User: Which surface does this nanobody cover on H-NS/StpA-binding protein 2 from Edwardsiella?

Target: MSTIEFLHKFRKVNNSESLEKLFDHLNYSLHDEKEIINMYRAADHRRAELVSGGQLFDLGCVPKEIWHYVV

Starting nanobody: QVQLQESGGGLVQAGGSLRLSCAASGSISSILYTGWYRQAPGKEREFVATIFRSARTVYADSVKGRFTISRDNAKNTVYLQMNSLKPEDTAVYYCAVDLGDGYSDDEDNYYWGQGTQVTVSS

Expert: It covers a mostly helical face that includes the target's Glu33, Ile37, Tyr40 and Arg41, and extends to Thr3, Leu59 and Trp67. Numbering is sequential along each chain, with no antibody scheme applied. All structures and outcomes here are computed, and none rests on a measured affinity.

User: The binder's Leu32, in CDR1, rests against target Trp67. Does L32K weaken or strengthen binding?

Expert: It weakens predicted binding, so the starting sequence remains the working design. The candidate has no reliable pose from which to read contacts. A charged lysine may be a poor substitute for leucine's hydrophobic contact with the ring.

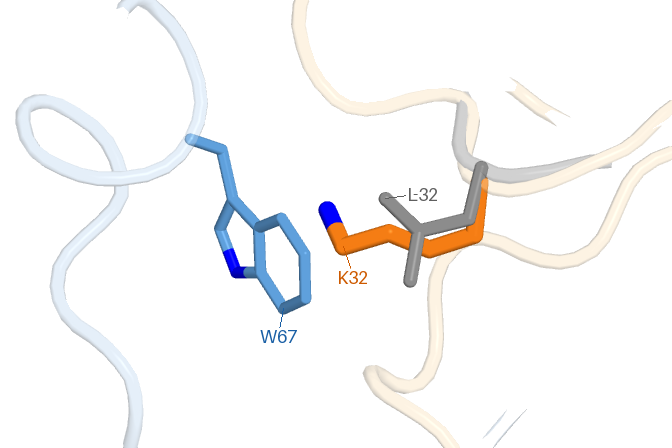
L32K beside target Trp67, with the old side chain gray, the new one orange and the target's residues blue. Throughout, dashed lines are the polar contacts of just the one model drawn; the discussion ignores those that don't recur across predictions.

User: Choose one label for L32Y, at that same contact with target Trp67: beneficial, detrimental or neutral.

Expert: Beneficial, by prediction, and L32Y enters the working design. Tyrosine keeps target Trp67 and also reaches Arg41 and Gly60, probably because its broad ring fills more space. Binder Arg53 trades a hydrogen bond to target Trp67 for packing, and its backbone bonds to target Asp44.

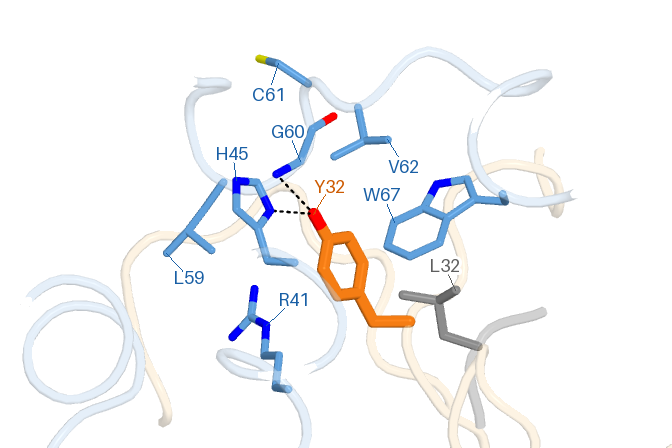
L32Y among target Arg41, Gly60, Trp67 and their neighbours.

User: Binder Tyr103, in CDR3, lies against target Leu59. Would Y103G be an upgrade?

Expert: No, a predicted downgrade. Glycine only grazes target Leu59 and Gly60, and binder Arg53 and Ser54 lose their backbone hydrogen bonds to target Asp44, although binder Tyr32 gains a bond there. Removing the ring probably uncovers a useful hydrophobic patch.

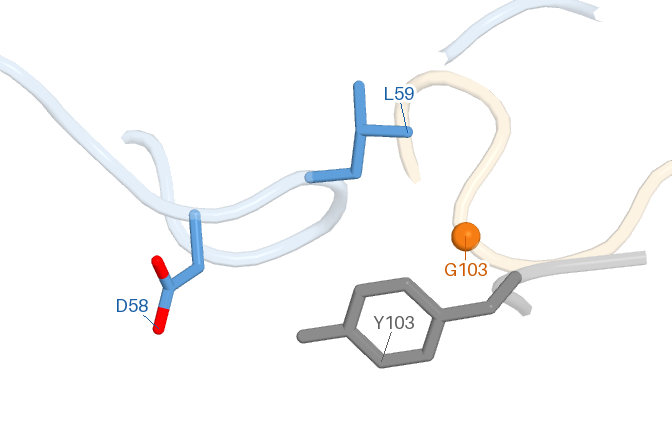
Y103G near target Asp58 and Leu59.

User: Binder Ala55, in CDR2, has no lasting contact with the target. Does A55G weaken or strengthen binding?

Expert: It is expected to weaken it. Glycine has no lasting contact either, so the interface offers no explanation. Added flexibility in the loop is one possibility.

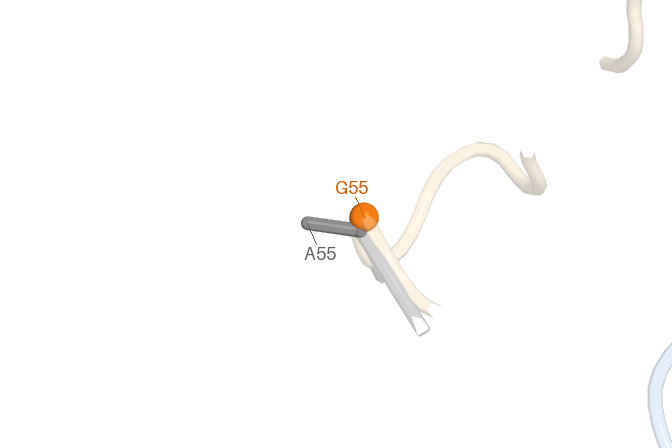
A55G, with no target residue close enough to draw.

User: Back at binder Tyr103 and its contact with target Leu59, is Y103R beneficial, detrimental or neutral?

Expert: Detrimental in the prediction. Arginine finds no steady partner, and new contacts from binder Tyr33 and Tyr110 to target Arg41 do not compensate. A flexible, charged chain probably covers the leucine less well than a ring does.

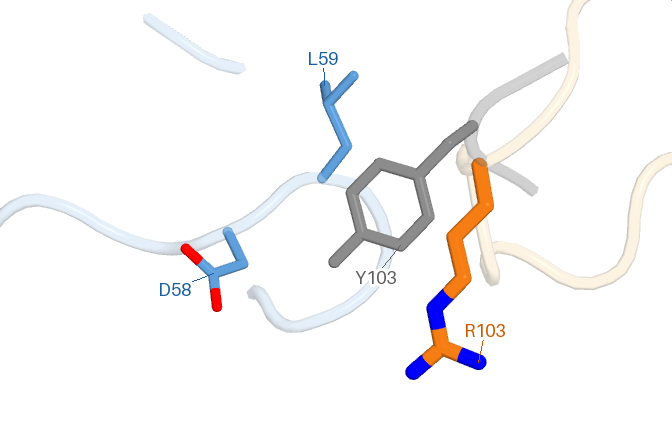
Y103R near target Asp58 and Leu59.

User: Binder Asp101, in CDR3, just brushes target Gly60. Suppose someone swaps in D101S. Is that an upgrade?

Expert: No, a large computed downgrade. Serine brushes the same glycine, while binder Arg56 loses a hydrogen bond to the backbone of target Val71. The local contacts do not explain so large a drop; the carboxylate may help shape the loop.

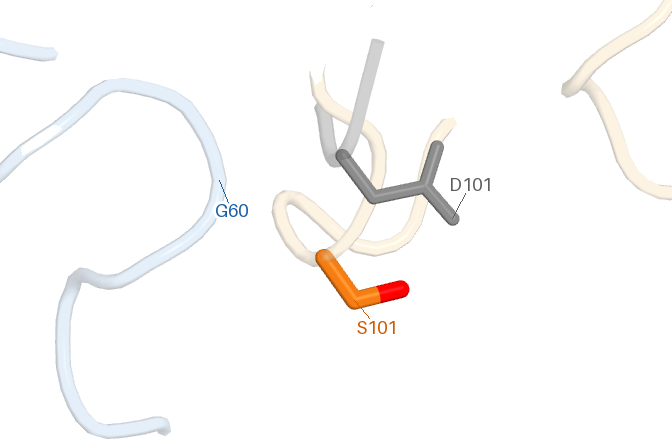
D101S beside target Gly60.

User: Binder Phe52, in CDR2, sits against target Ile37, Tyr40 and Arg41. Does F52W weaken or strengthen binding?

Expert: It greatly weakens predicted binding, and no dependable pose emerges. The larger indole may not fit where the phenyl ring meets the helix.

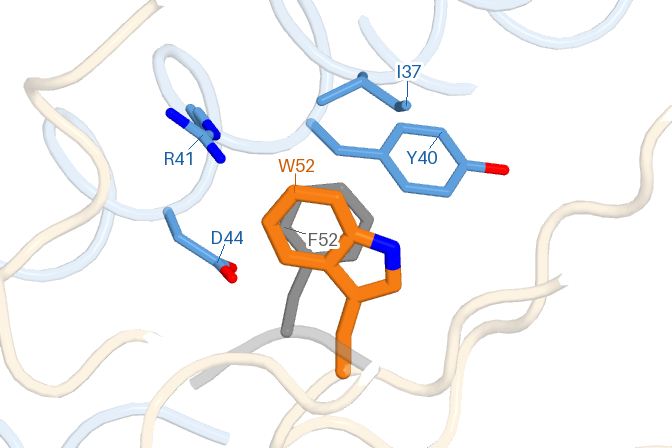
F52W with target Ile37, Tyr40, Arg41 and Asp44.

User: Binder Asp105, in CDR3, touches target Ser2, hydrogen-bonds to Thr3 and forms a salt bridge with Arg41. Which label suits D105Y: beneficial, detrimental or neutral?

Expert: Strongly detrimental, as modelled. The candidate's placement is too uncertain to assign contacts. Tyrosine removes the charge and adds a bulky, rigid ring, and either could disrupt this polar site.

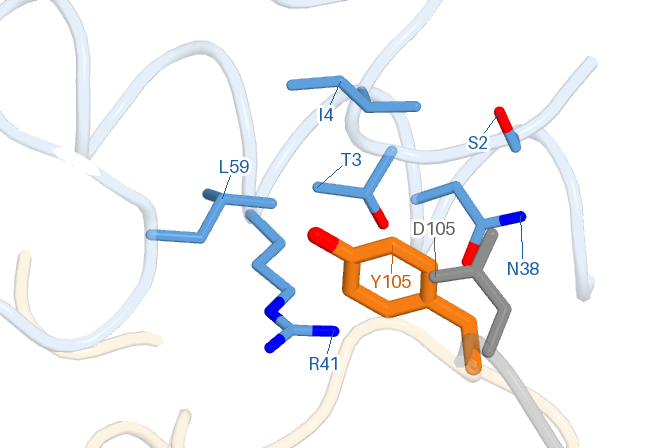
D105Y laid onto the earlier design's pose, near target Ser2, Thr3, Asn38 and Arg41.

User: Binder Gly102, in CDR3, makes only glancing contact with target Arg41. Would G102Y be an upgrade?

Expert: No, a steep predicted downgrade. Tyrosine still only skims that arginine. Binder Arg53 gains a hydrogen bond to the target backbone at Trp67, while binder Arg56 loses one at Val71. The loop may need glycine's small size or backbone freedom.

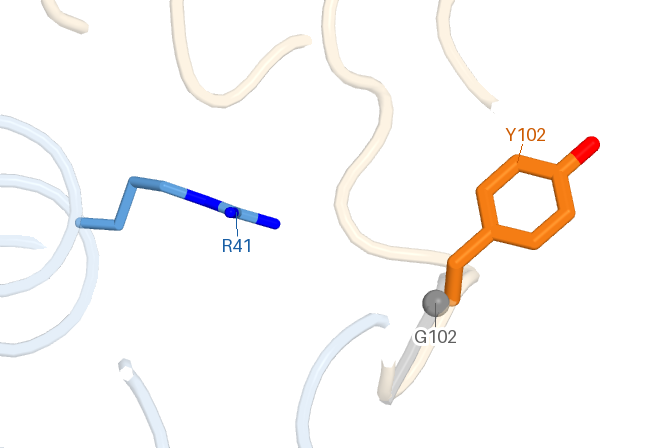
G102Y beside target Arg41.

User: Does Y103K, replacing the binder ring that covers target Leu59, weaken or strengthen binding?

Expert: Modelled binding weakens. Lysine makes no persistent contact with the target. Glycine, arginine and lysine all give up the packing against that leucine, which suggests that this contact is what the tyrosine contributes.

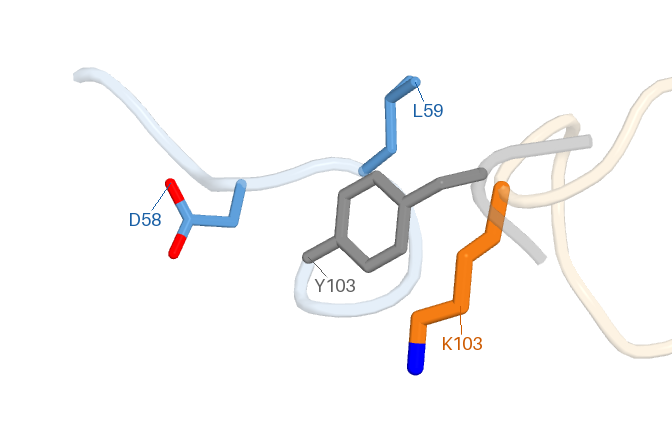
Y103K near target Asp58 and Leu59.

User: F52T puts a small side chain where binder Phe52 meets target Ile37, Tyr40 and Arg41. Beneficial, detrimental or neutral?

Expert: The prediction is strongly detrimental. Of those partners, threonine keeps only Tyr40, although binder Thr50 and Val58 pick up target Ile37. Since tryptophan also fares badly, phenylalanine seems closely matched to this surface in size and shape.

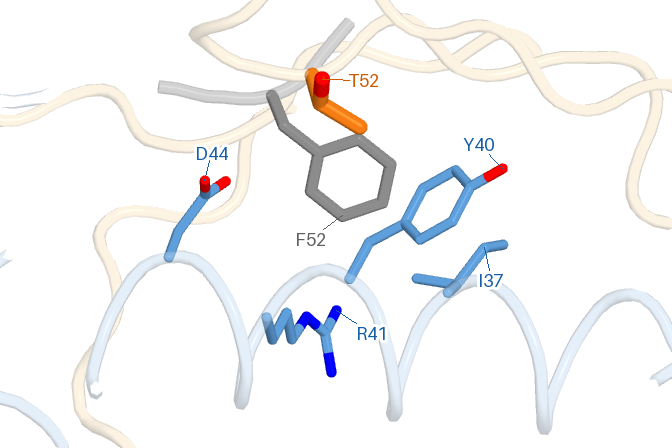
F52T with target Ile37, Tyr40, Arg41 and Asp44.

User: Binder Tyr32 contacts target Arg41, Gly60 and Trp67. Would swapping in Y32R be an upgrade?

Expert: No, a computed downgrade. Arginine keeps target Trp67 and forms a salt bridge with Asp44, but gives up the other two partners. Binder Arg53 and Ser54 also lose their backbone bonds to that aspartate. The new charge pair apparently cannot repay those losses.

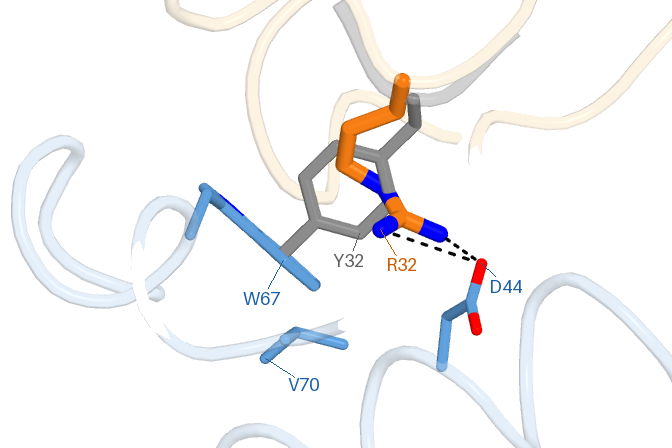
Y32R, with the old binder laid onto the new pose, near target Asp44, Trp67 and Val70.

User: Binder Asp98, in CDR3, forms a salt bridge with target Arg41. Does D98S weaken or strengthen binding?

Expert: It is predicted to weaken it. Serine hardly reaches the arginine, and the lost charge pairing is the likely cost. Target Asp44 also exchanges its bonds to the backbone of binder Arg53 and Ser54 for one to binder Tyr32.

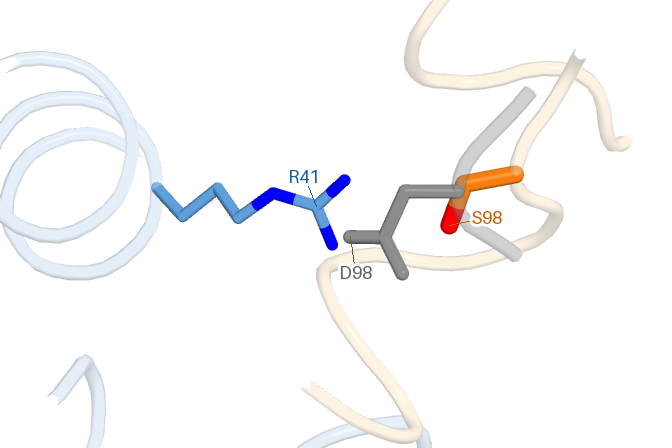
D98S beside target Arg41.

User: Binder Tyr33, in CDR1, leans on target Ile37 and Arg41. Choose a label for Y33L: beneficial, detrimental or neutral.

Expert: Strongly beneficial in the prediction, making the working design L32Y/Y33L. Leucine touches both partners only lightly. Binder Tyr32 leaves target Trp67 to pack against and hydrogen-bond with Asp44, while binder Phe52 loses target Arg41. A smaller side chain may let its neighbours settle better. The bond to target Asp44 is unlikely to be the whole reason, since it also appears with Y103G and D98S.

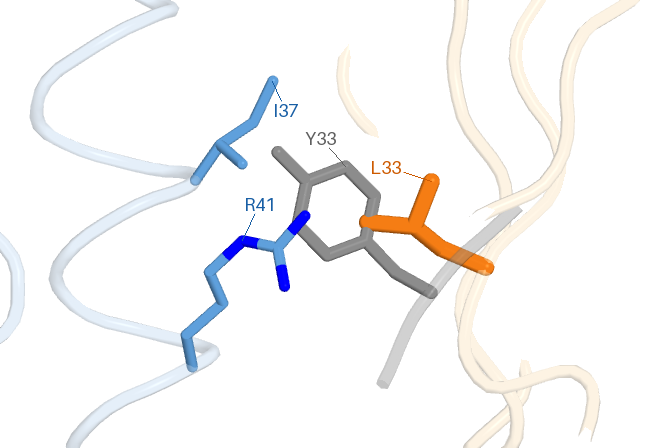
Y33L beside target Ile37 and Arg41.

User: Binder Asp105 now hydrogen-bonds to target Thr3 and, through its own backbone, to target Lys34. Would D105L be an upgrade?

Expert: No, more of a wash for predicted binding, so aspartate stays. Leucine rests against target Thr3 and Leu59, and that nonpolar contact may offset the lost hydrogen bonds.

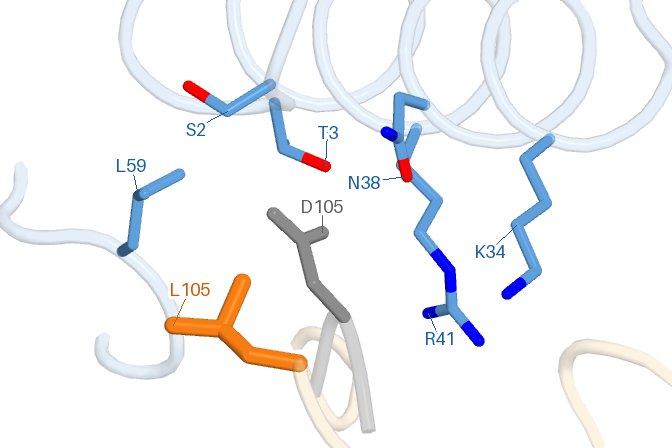
D105L among target Thr3, Lys34, Arg41, Leu59 and their neighbours.

User: Binder Tyr59, in CDR2, only grazes target Glu33. Does Y59I weaken or strengthen binding?

Expert: Neither; computed binding is steady, and tyrosine stays. Isoleucine is just as peripheral. Binder Asp61 gains a backbone hydrogen bond to target Glu33 but brings a like charge close to it, and these effects may cancel.

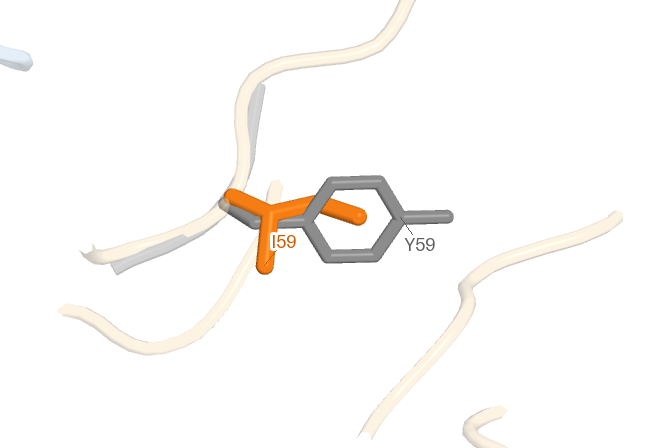
Y59I, with no target residue near enough to be shown.

User: D105E lengthens the binder aspartate that bonds to target Thr3 and Lys34. Is it beneficial, detrimental or neutral?

Expert: Neutral, as modelled, and it is not carried forward. Glutamate loses the backbone bond to target Lys34 but still hydrogen-bonds to both the side chain and backbone of target Thr3, and packs against it. Either acid seems able to serve that threonine.

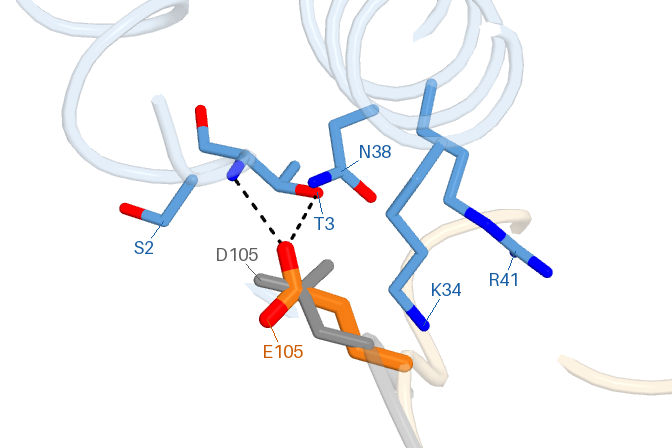
D105E near target Ser2, Thr3, Lys34, Asn38 and Arg41.

User: Binder Ile28, in CDR1, has no stable contact with the target. Suppose someone swaps in I28T. Is that an upgrade?

Expert: Yes, a predicted upgrade, and it joins the working design. Threonine makes no stable contact either, but binder Tyr32 regains target Trp67, and binder Asp101 settles against target Gly60 and hydrogen-bonds to its backbone. The effect is presumably indirect, perhaps through the shape of CDR1.

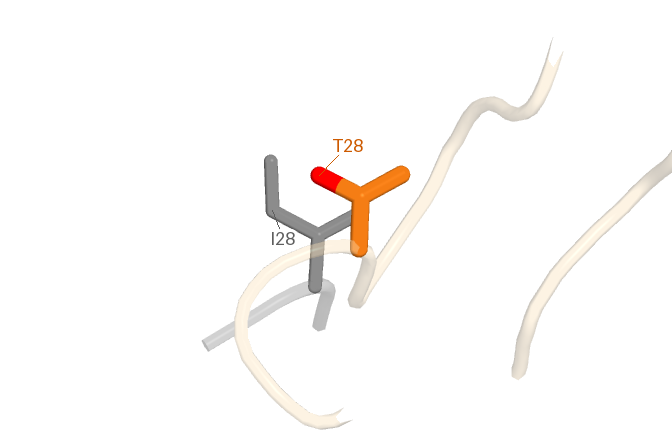
I28T, with no target residue within drawing distance.

User: Which design comes out best overall?

Expert: I28T/L32Y/Y33L, which is predicted to bind far better than the start and has a confidently modelled interface.

Its sequence: QVQLQESGGGLVQAGGSLRLSCAASGSTSSIYLTGWYRQAPGKEREFVATIFRSARTVYADSVKGRFTISRDNAKNTVYLQMNSLKPEDTAVYYCAVDLGDGYSDDEDNYYWGQGTQVTVSS

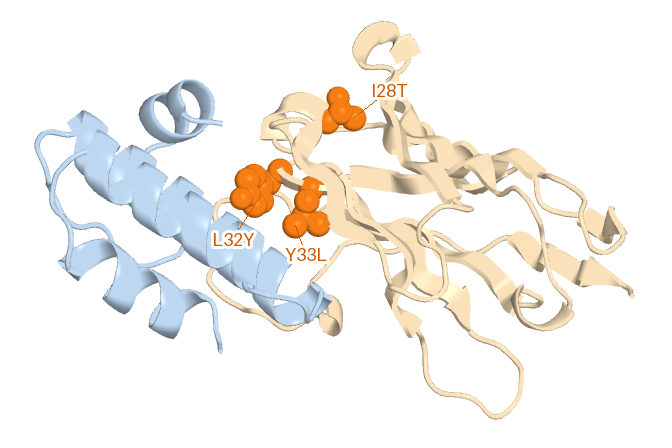
The whole final complex, with the target pale blue, the binder pale orange and the I28T/L32Y/Y33L side chains as orange spheres.

User: What does this target want from a binder?

Expert: The predictions favor hydrophobic cover around target Ile37 and Tyr40, supplied by binder Phe47, Phe52 and Val58. At binder position 52, phenylalanine does far better than tryptophan or threonine. They also favor tyrosine at binder position 32, where it spans target Arg41, Asp44, Trp67 and Val71, and at 103, over target Leu59. Replacing either tyrosine with a positive charge is unfavorable.

Among the binder's acids, Asp98 pairs with target Arg41, and Asp101 bonds to the target backbone at Gly60 and Val62; serine is a poor substitute for either. Binder position 105, beside target Thr3, accepts aspartate, glutamate or leucine once Y33L is present, while tyrosine, tried only before that mutation, fares badly.

Positions with little direct contact matter too. In the binder, the predictions favor leucine over tyrosine at 33 and threonine over isoleucine at 28. They also favor keeping Ala55 and Gly102, where extra flexibility and extra bulk, respectively, may disturb the loops that carry the interface.